User: The target is a Cof family protein.

Target sequence: MPIKMIVTDMDGTLLDEKGEFDRDRLKNILDELDKREMRFVVVTGNEIHRMRLLFGDLLERVTLIAANGARIFDKNEILLGTCWSPDLVAQVLSYFEGRERDVHLVVTAENGAFVKTGTTFPMIEKVMTAEMAQEFYRKINFVEALRPDDFPQVLKMSMMVNEQVAVQATRQLNQDFEGTLNAVTSGYGAIDILQKGIHKAWGLKQLMQKWKIQEQDIMAFGDSENDIEMLQLAGISYAMENADPRVKTVANYLAPANTEAGVLTVLENYLRKGESQWLSNY

Starting minibinder: MSSSSSSSRSRRKALEKFLKLLKKNKKKFKKLKKKHKDDDEDSEIIEFFENIIDNPNEQLFAELLLFFDLFPDFFDLMMKFLEFLEEDDDE

Modelled complex:
């Protein structure tokens, strides 16, 4: 049964300990995948900008599930993005009514970032040059009211609170919006407020539906617990030698460590020797 | 907590690593400033990071995470400077 899609995580999987991969080896692999009409899919929590640095022109030859599924690019063009439901937008804005300035609420939509008038960023203003401040405030739209009807395409919200209370504020948000949003602290009192259900496996499912690809058509590589659902979707799964023990239990096979370019090594062997070589553990 | 946190944490870790390297490597930092002195935009970005080192503050770091969200090209430039600071251990 021929594989149609290769799926790999980045950090700890495709990338070595320096955050790099062998560009020439990947290019040669991509050439072979193209001949066989196979897809190479990168899944990451990272945004497109880091991926552009790492891949350069090779990004036009891969599919990217970025931001843990929130953005999907194919050949460096946006393929799929998710927006909040209007009901969720309205509920969250109502939840923060009267507190928007206190928590530095930011609504990030496709047309820009929006904050209530009077919201300040006093610490970054002290370190920005005049030109940087001009650019920063050009991208931020100050509005008298954060009205749900003004935001047809909300991508996320964020807030900043004292670090002392960030964990409790995050817990309270997740409790109050049980099942509909996922609030996550980023450290330093920053909190990302995200629509629930968007993750690596969800992003992969979107591609499977769009391209009519089934589990048996997928070979996947991962190393951490946030890869487990993705690995379970693949008919053929590899845990990296450096992976968490739980990941190794879930995966069908073991690949060499990321520090030994395990993803590239398994793919080179698969493409050269055919499917029977990788179906055994070694 | 599976769905969304890793891009913000990755940027946080990169920022912390960059600031640590700047503090530790004053000579490399001076070389970085001199190398980019003739580019006004690069010089401003380097001055920006110098000011951050002089004012370590949790609220500043939270505001920086928003800043990187809004300015991904600026984050890319920081990553390029980080590579320079990491790669010049040898000479």
């Amino acid at each position: 049964m021929p594989i149609k899609m290769i799926v790999t995580d980045m950090d700890g999987t495709l990338l070595d300990e320096k955050g790099e991969f062998d560009r020439d080896r990947l290019k040669n692999i991509l050439d072979e995948l193209d001949k066989r009409e196979m897809r190479f899919v990168v899944v990451t929590g990272n945004e497109i900008h880091r991926m552009r640095l790492l891949f350069g022109d090779l990004l036009e030859r891969v599919t990217l599930i970025a931001a843990n599924g929130a953005r999907i690019f194919d050949k460096n063009e946006i393929l799929l993005g998710t927006c909040w439901s209007p009901d969720l937008v309205a509920q969250v804005l109502s939840y923060f009514e009267g507190r928007e300035r206190d928590v530095h609420l930011v609504v990030t939509a496709e047309n820009g970032a929006f904050v209530k008038t009077g919201t300040t960023f006093p610490m970054i203003e002290k370190v920005m040059t005049a030109e940087m401040a001009q650019e920063f405030y050009r991208k931020i739209n100050f509005v008298e009211a954060l009205r749900p009807d003004d935001f047809p395409q909300v991508l996320k919200m964020s807030m900043m609170v004292n670090e002392q209370v960030a964990v409790q504020a995050t817990r309270q948000l997740n409790q109050d919006f049980e099942g509909t949003l996922n609030a996550v602290t980023s450290g330093y009192g920053a909190i990302d407020i995200l629509q629930k259900g968007i993750h690596k496996a969800w992003g992969l499912k979107q591609l499977m539906q769009k391209w009519k690809i089934q589990e048996q058509d997928i070979m996947a590589f991962g190393d951490s617990e946030n890869d487990i659902e993705m690995l379970q979707l693949a008919g053929i799964s590899y845990a990296m030698e450096n992976a968490d023990p739980r990941v190794k239990t879930v995966a069908n096979y073991l690949a060499p460590a990321n520090t030994e370019a395990g993803v590239l090594t398994v793919l080179e062997n698969y493409l050269r020797k055919g499917e029977s070589q990788w179906l055994s553990n070694y | 907590m599976s769905s969304s946190s890793s891009s913000s944490r990755s940027r946080r870790k990169a920022l912390e690593k960059f600031l640590k390297l700047l503090k530790k490597n004053k000579k490399k930092f001076k070389k970085l400033k001199k190398k980019h002195k003739d580019d006004d935009e690069d010089s401003e970005i380097i001055e920006f990071f110098e000011n951050i080192i002089d004012n370590p503050n949790e609220q500043l770091f939270a505001e920086l995470l928003l800043f990187f969200d809004l300015f991904p090209d600026f984050f890319d430039l920081m990553m390029k400077f980080l590579e320079f600071l990491e790669e010049d251990d040898d000479e």

All structures and binding effects here are computed predictions, with nothing measured at the bench. What do the binder swaps E44Q, E63H, L64N and F75Y do together?

Model: They are predicted to weaken binding greatly. In the starting design, binder E63 hydrogen-bonds to the backbone of target M123 and I124, while its helix 3 neighbor L64 rests against target I124. Disturbing this patch may be costly, but the variant has no reliable pose, and no single swap can be blamed.

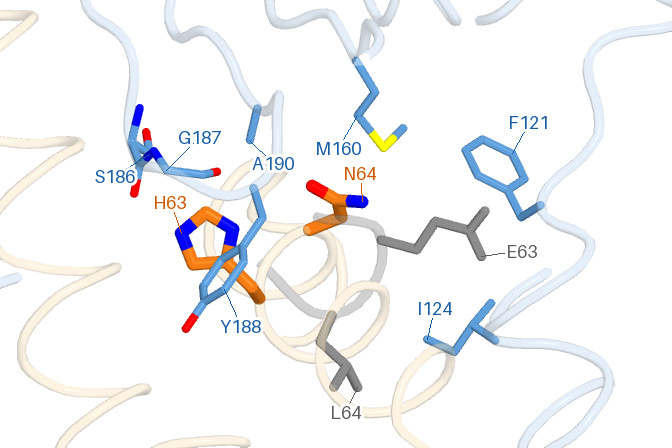
E63H and L64N overlaid on the earlier pose, with old side chains gray, new ones orange, and target residues including F121, I124 and M160 blue. The close-ups each come from a single predicted structure, whose polar contacts are dashed; a bond that most other predictions lack is treated as absent in the text.

User: What about E63R alone?

Model: Predicted affinity falls sharply, and the binder's placement becomes uncertain. Glutamate fits among target F121, M123, I124 and M160 and can accept hydrogen bonds from backbone NH groups. Arginine is longer and a donor, so it probably suits neither the space nor those partners.

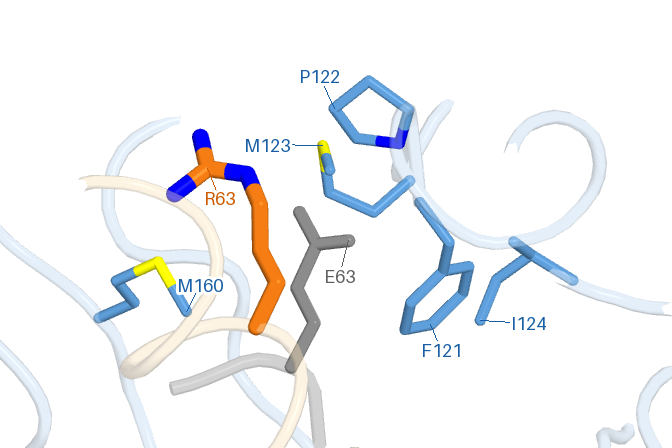
E63R with target F121, M123, I124 and M160.

User: How do S3Q, F61M and E87D fare?

Model: Predicted affinity is essentially unchanged. At binder position 61 in helix 3, methionine lies against target Y188 as phenylalanine does, suggesting that an aromatic ring is optional. Binder positions 3 and 87 make no lasting target contact either way. The swaps are not kept.

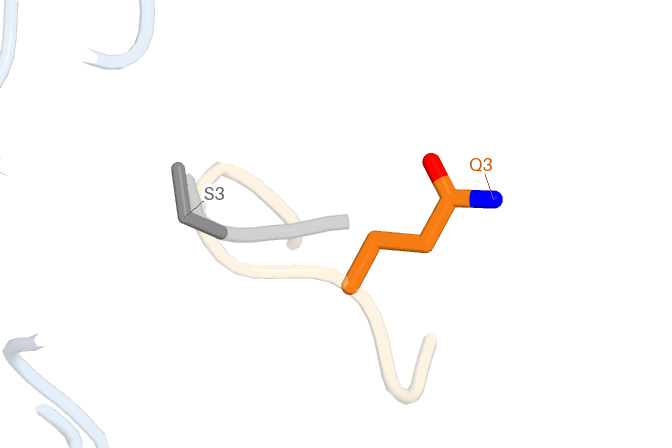
S3Q, with the old binder overlaid on the new pose and no target residue near enough to draw.

User: And S4V, in helix 1?

Model: It is predicted to be harmless, with no clear gain. Serine only grazes target N68 and L194, whereas valine settles against that leucine. The nonpolar contact apparently adds little, so serine stays.

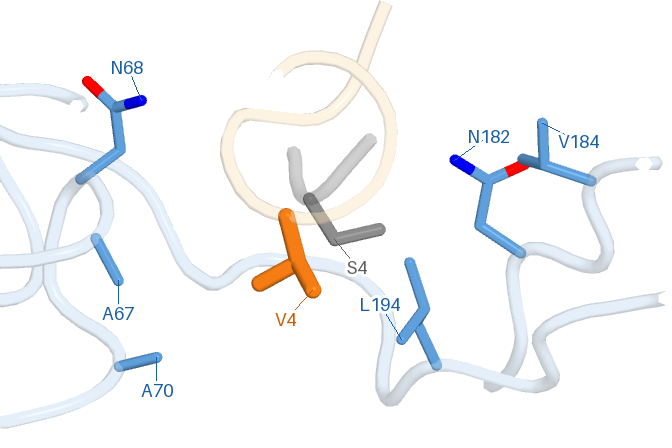
S4V with target N68, N182, V184 and L194.

User: What does R11K do?

Model: The variant is predicted to bind about as well. This helix 1 arginine only brushes target E47, and lysine keeps the charge without a steady partner, so there seems little to lose. The starting sequence remains the working design.

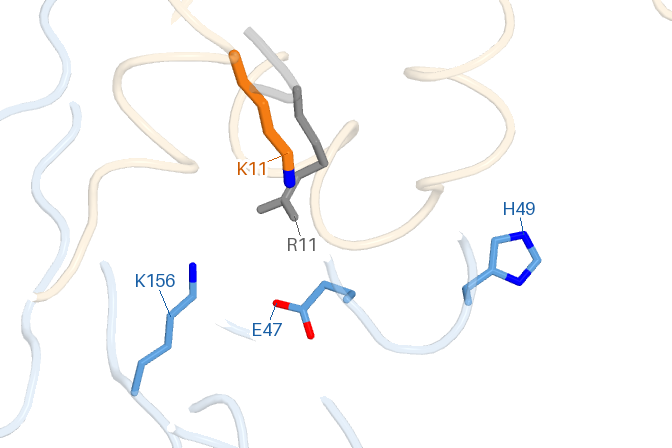
R11K with target E47, H49 and K156.

User: What happens with F61Y, L64Q and L66F?

Model: This variant underperforms badly in silico and cannot be placed with confidence. The original helix 3 residues all touch the target: binder F61 meets Y188, L64 meets I124, and L66 meets V106 and F121. Added polarity or bulk could spoil that fit, though the effects cannot be separated.

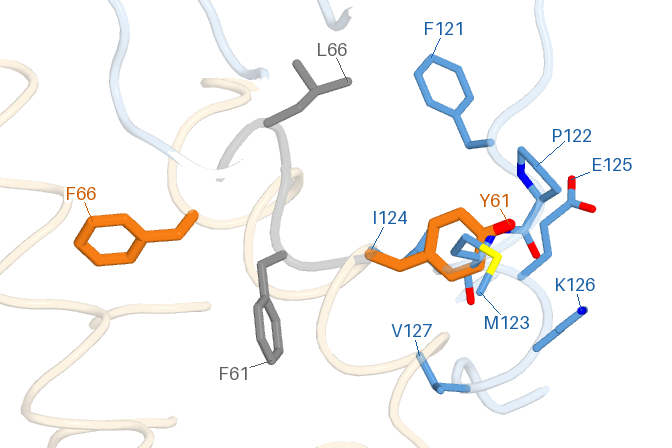
L66F and F61Y overlaid on the earlier pose, with target F121, M123, I124 and V127.

User: And L66G by itself?

Model: It is predicted to be very harmful, leaving no dependable pose. Glycine removes the side chain that covers target V106 and F121, and it also favors helices poorly. Either effect could explain the loss.

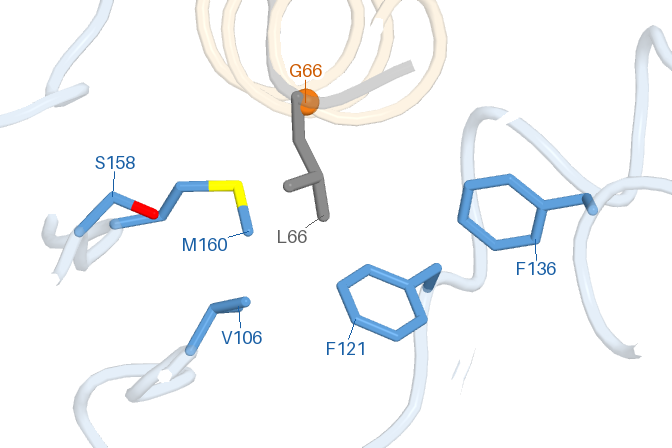
L66G overlaid on the earlier pose, with target V106, F121, F136 and M160.

User: What about D76N, in helix 4?

Model: Predicted affinity holds steady. Asparagine sits against target H49 just as aspartate does, so this contact does not appear to need a negative charge. The swap is not adopted.

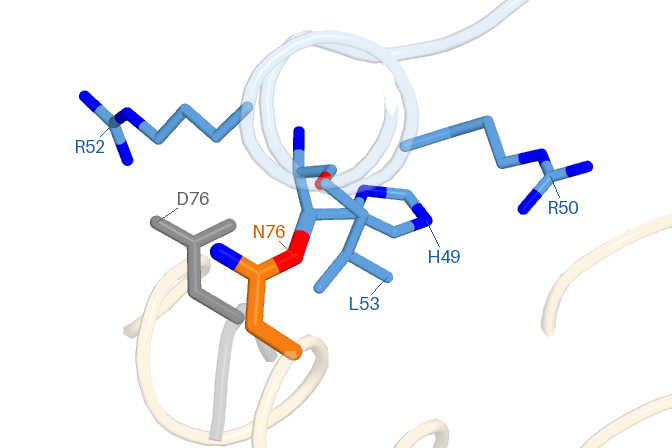
D76N with target H49, R50, R52 and L53.

User: How about E44D, Q59H, E63Q and D69A?

Model: Together they are predicted to be neutral, and the working design stays. Binder Q63 preserves the hydrogen bonds to the backbone of target M123 and I124, suggesting that shape and an accepting oxygen matter more there than charge.

Binder D44 loses the hydrogen bond to target T129, position 59 moves from target M123 to N162, and A69 gives up the salt bridge to target K156. Those contacts may be dispensable, or other changes may offset their loss.

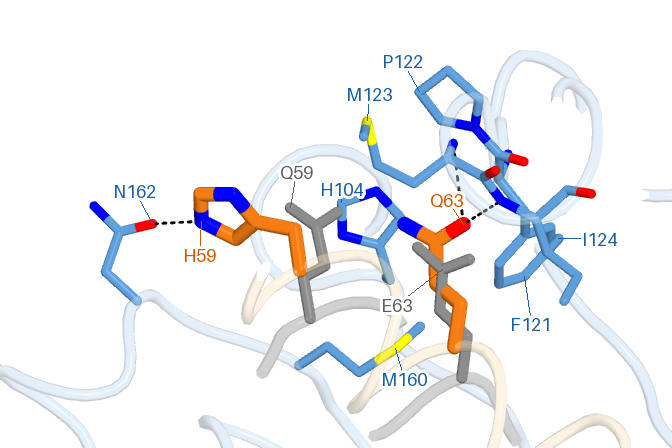
E63Q and Q59H with target F121, M123, I124, M160 and N162.

User: What does S8A do?

Model: It is predicted to strengthen binding and enters the working design. This helix 1 position trades a hydrogen bond to target D192 for nonpolar contact with target V184, and the pose shifts. Binder R11 now forms a salt bridge with target D192, while binder L15 and F67 reach target Y188 and M128, respectively.

In exchange, binder R12 and E16 lose their packing against target Y188, and binder E44 loses its hydrogen bond to target T129. The benefit may come from this whole rearrangement.

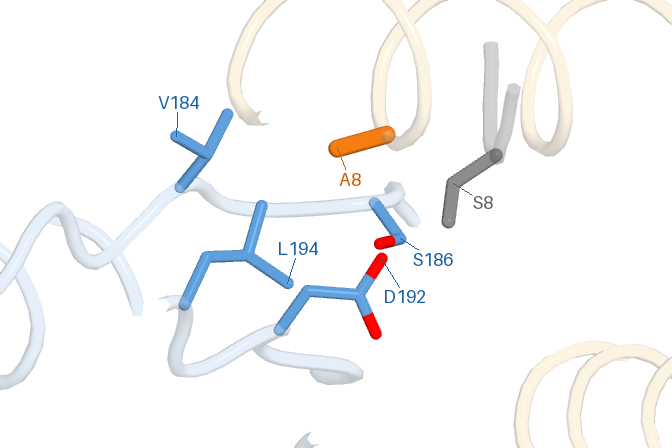
S8A with target V184, S186, D192 and L194.

User: On that background, what about E16A, E58I, L64F and F71H?

Model: The variant is predicted to bind much worse, and its pose is unresolved. The swaps enlarge binder L64 beside target I124 and put a more polar ring where binder F71 meets target E135, F136 and K139. Replacing binder E58 might ease repulsion from target E163, but any such benefit is outweighed. The responsible swap is unclear.

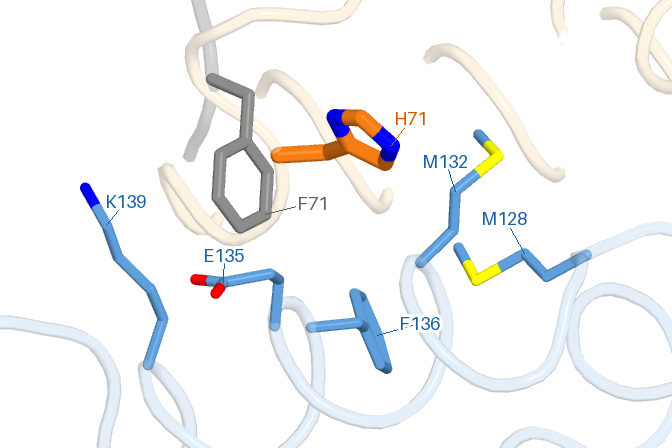
F71H overlaid on the earlier pose, with target E135, F136 and K139.

User: And S2P, K37D, I45M and D73E?

Model: Predicted affinity increases, so all four are carried forward. None of the old residues contacts the target steadily. Binder P2 now rests against target H199, and binder E73 skims target H49, while binder D37 and M45 have no regular partner there. The proline contact may help, but these contacts do not clearly explain the gain.

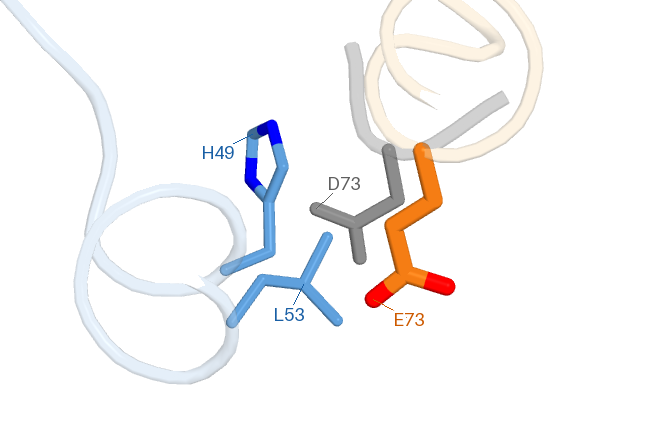
D73E with target H49 and L53, the old binder overlaid on the new pose.

User: What comes of S6D, L60S, L66G and F67M?

Model: Predicted affinity decreases steeply, with no trustworthy pose. In the working design, binder L60 covers target M123, I124 and V127, and binder F67 meets target I124, M132 and F136. Altering both may erode the hydrophobic face of helix 3, although L66G, very harmful alone in the earlier prediction, could be enough.

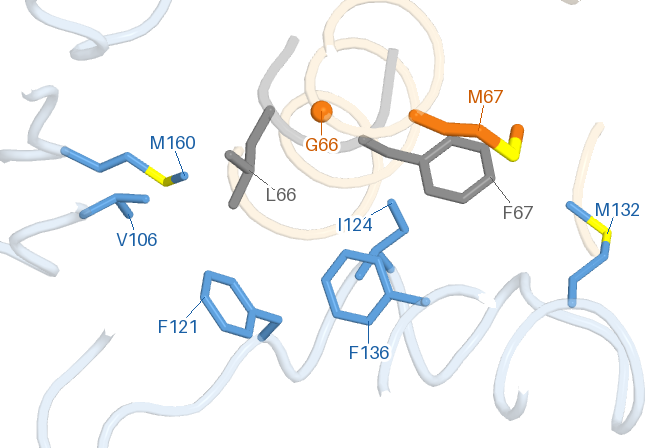
F67M and L66G overlaid on the earlier pose, with target V106, F121, M132 and F136.

User: How do A14R, E44Q and L65F compare?

Model: This variant outperforms the working design in silico and replaces it. In helix 3, binder L65 touches target S186, whereas phenylalanine also reaches target Y188 and A190. In helix 2, binder Q44 hydrogen-bonds to target T129 and removes a negative charge near target E131. Binder position 14 has no persistent contact before or after. Broader packing and reduced repulsion are both plausible causes, but neither is isolated.

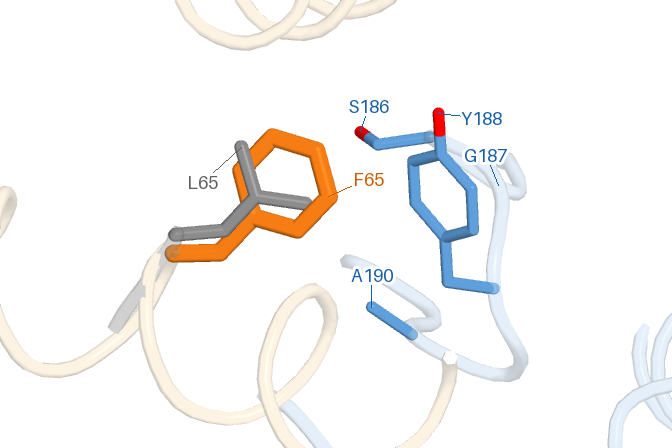
L65F with target S186, G187, Y188 and A190.

User: What about L64W?

Model: It is predicted to weaken binding severely. Leucine lies against target I124, while tryptophan meets target M123 instead. Binder A8 loses target V184 and binder Q44 loses target T129, despite new contacts elsewhere. The large ring probably nudges the binder out of its seat. Asparagine, glutamine and phenylalanine here also accompany large predicted losses, though always alongside other swaps.

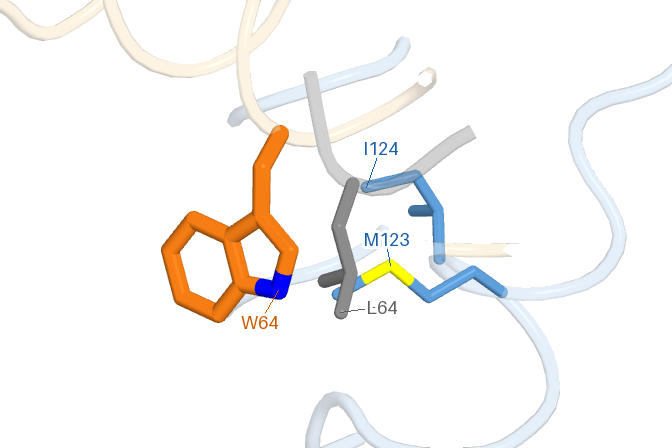
L64W with target M123 and I124.

User: Which design is best overall, and what does this target want?

Model: The working design, carrying S2P, S8A, A14R, K37D, E44Q, I45M, L65F and D73E, is predicted to bind best, and far better than the start.

Final sequence: MPSSSSSARSRRKRLEKFLKLLKKNKKKFKKLKKKHDDDDEDSQMIEFFENIIDNPNEQLFAELFLFFDLFPEFFDLMMKFLEFLEEDDDE

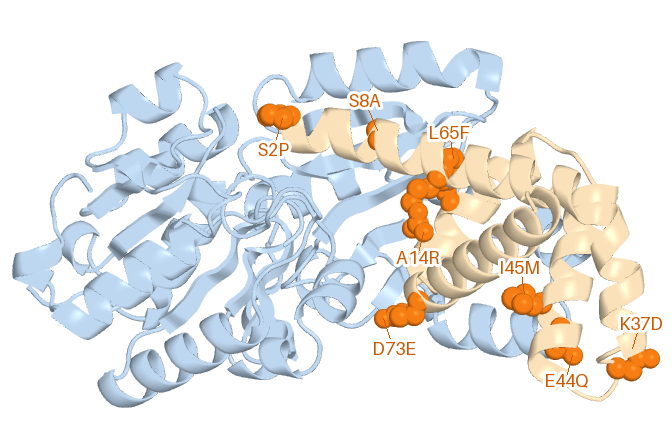
The final complex, with the target pale blue, the binder pale orange and side chains that differ from the start as orange spheres.

The predictions favor a broad hydrophobic face centered on helix 3. Binder F48, L60, L64, L66, F67, L70 and F71 cover the target patch around F121, M123, I124, V127 and F136. Single swaps support keeping leucine at binder positions 64 and 66. Position 63 suits glutamate or, apparently, glutamine, which accept hydrogen bonds from the target backbone.

Around that core, they favor alanine at binder position 8 against target V184, with binder R11 paired to target D192. Binder F65 near target Y188 and binder Q44 near target T129 are supported only in combination. Above all, the predictions favor avoiding arginine at binder position 63, tryptophan at 64 and glycine at 66.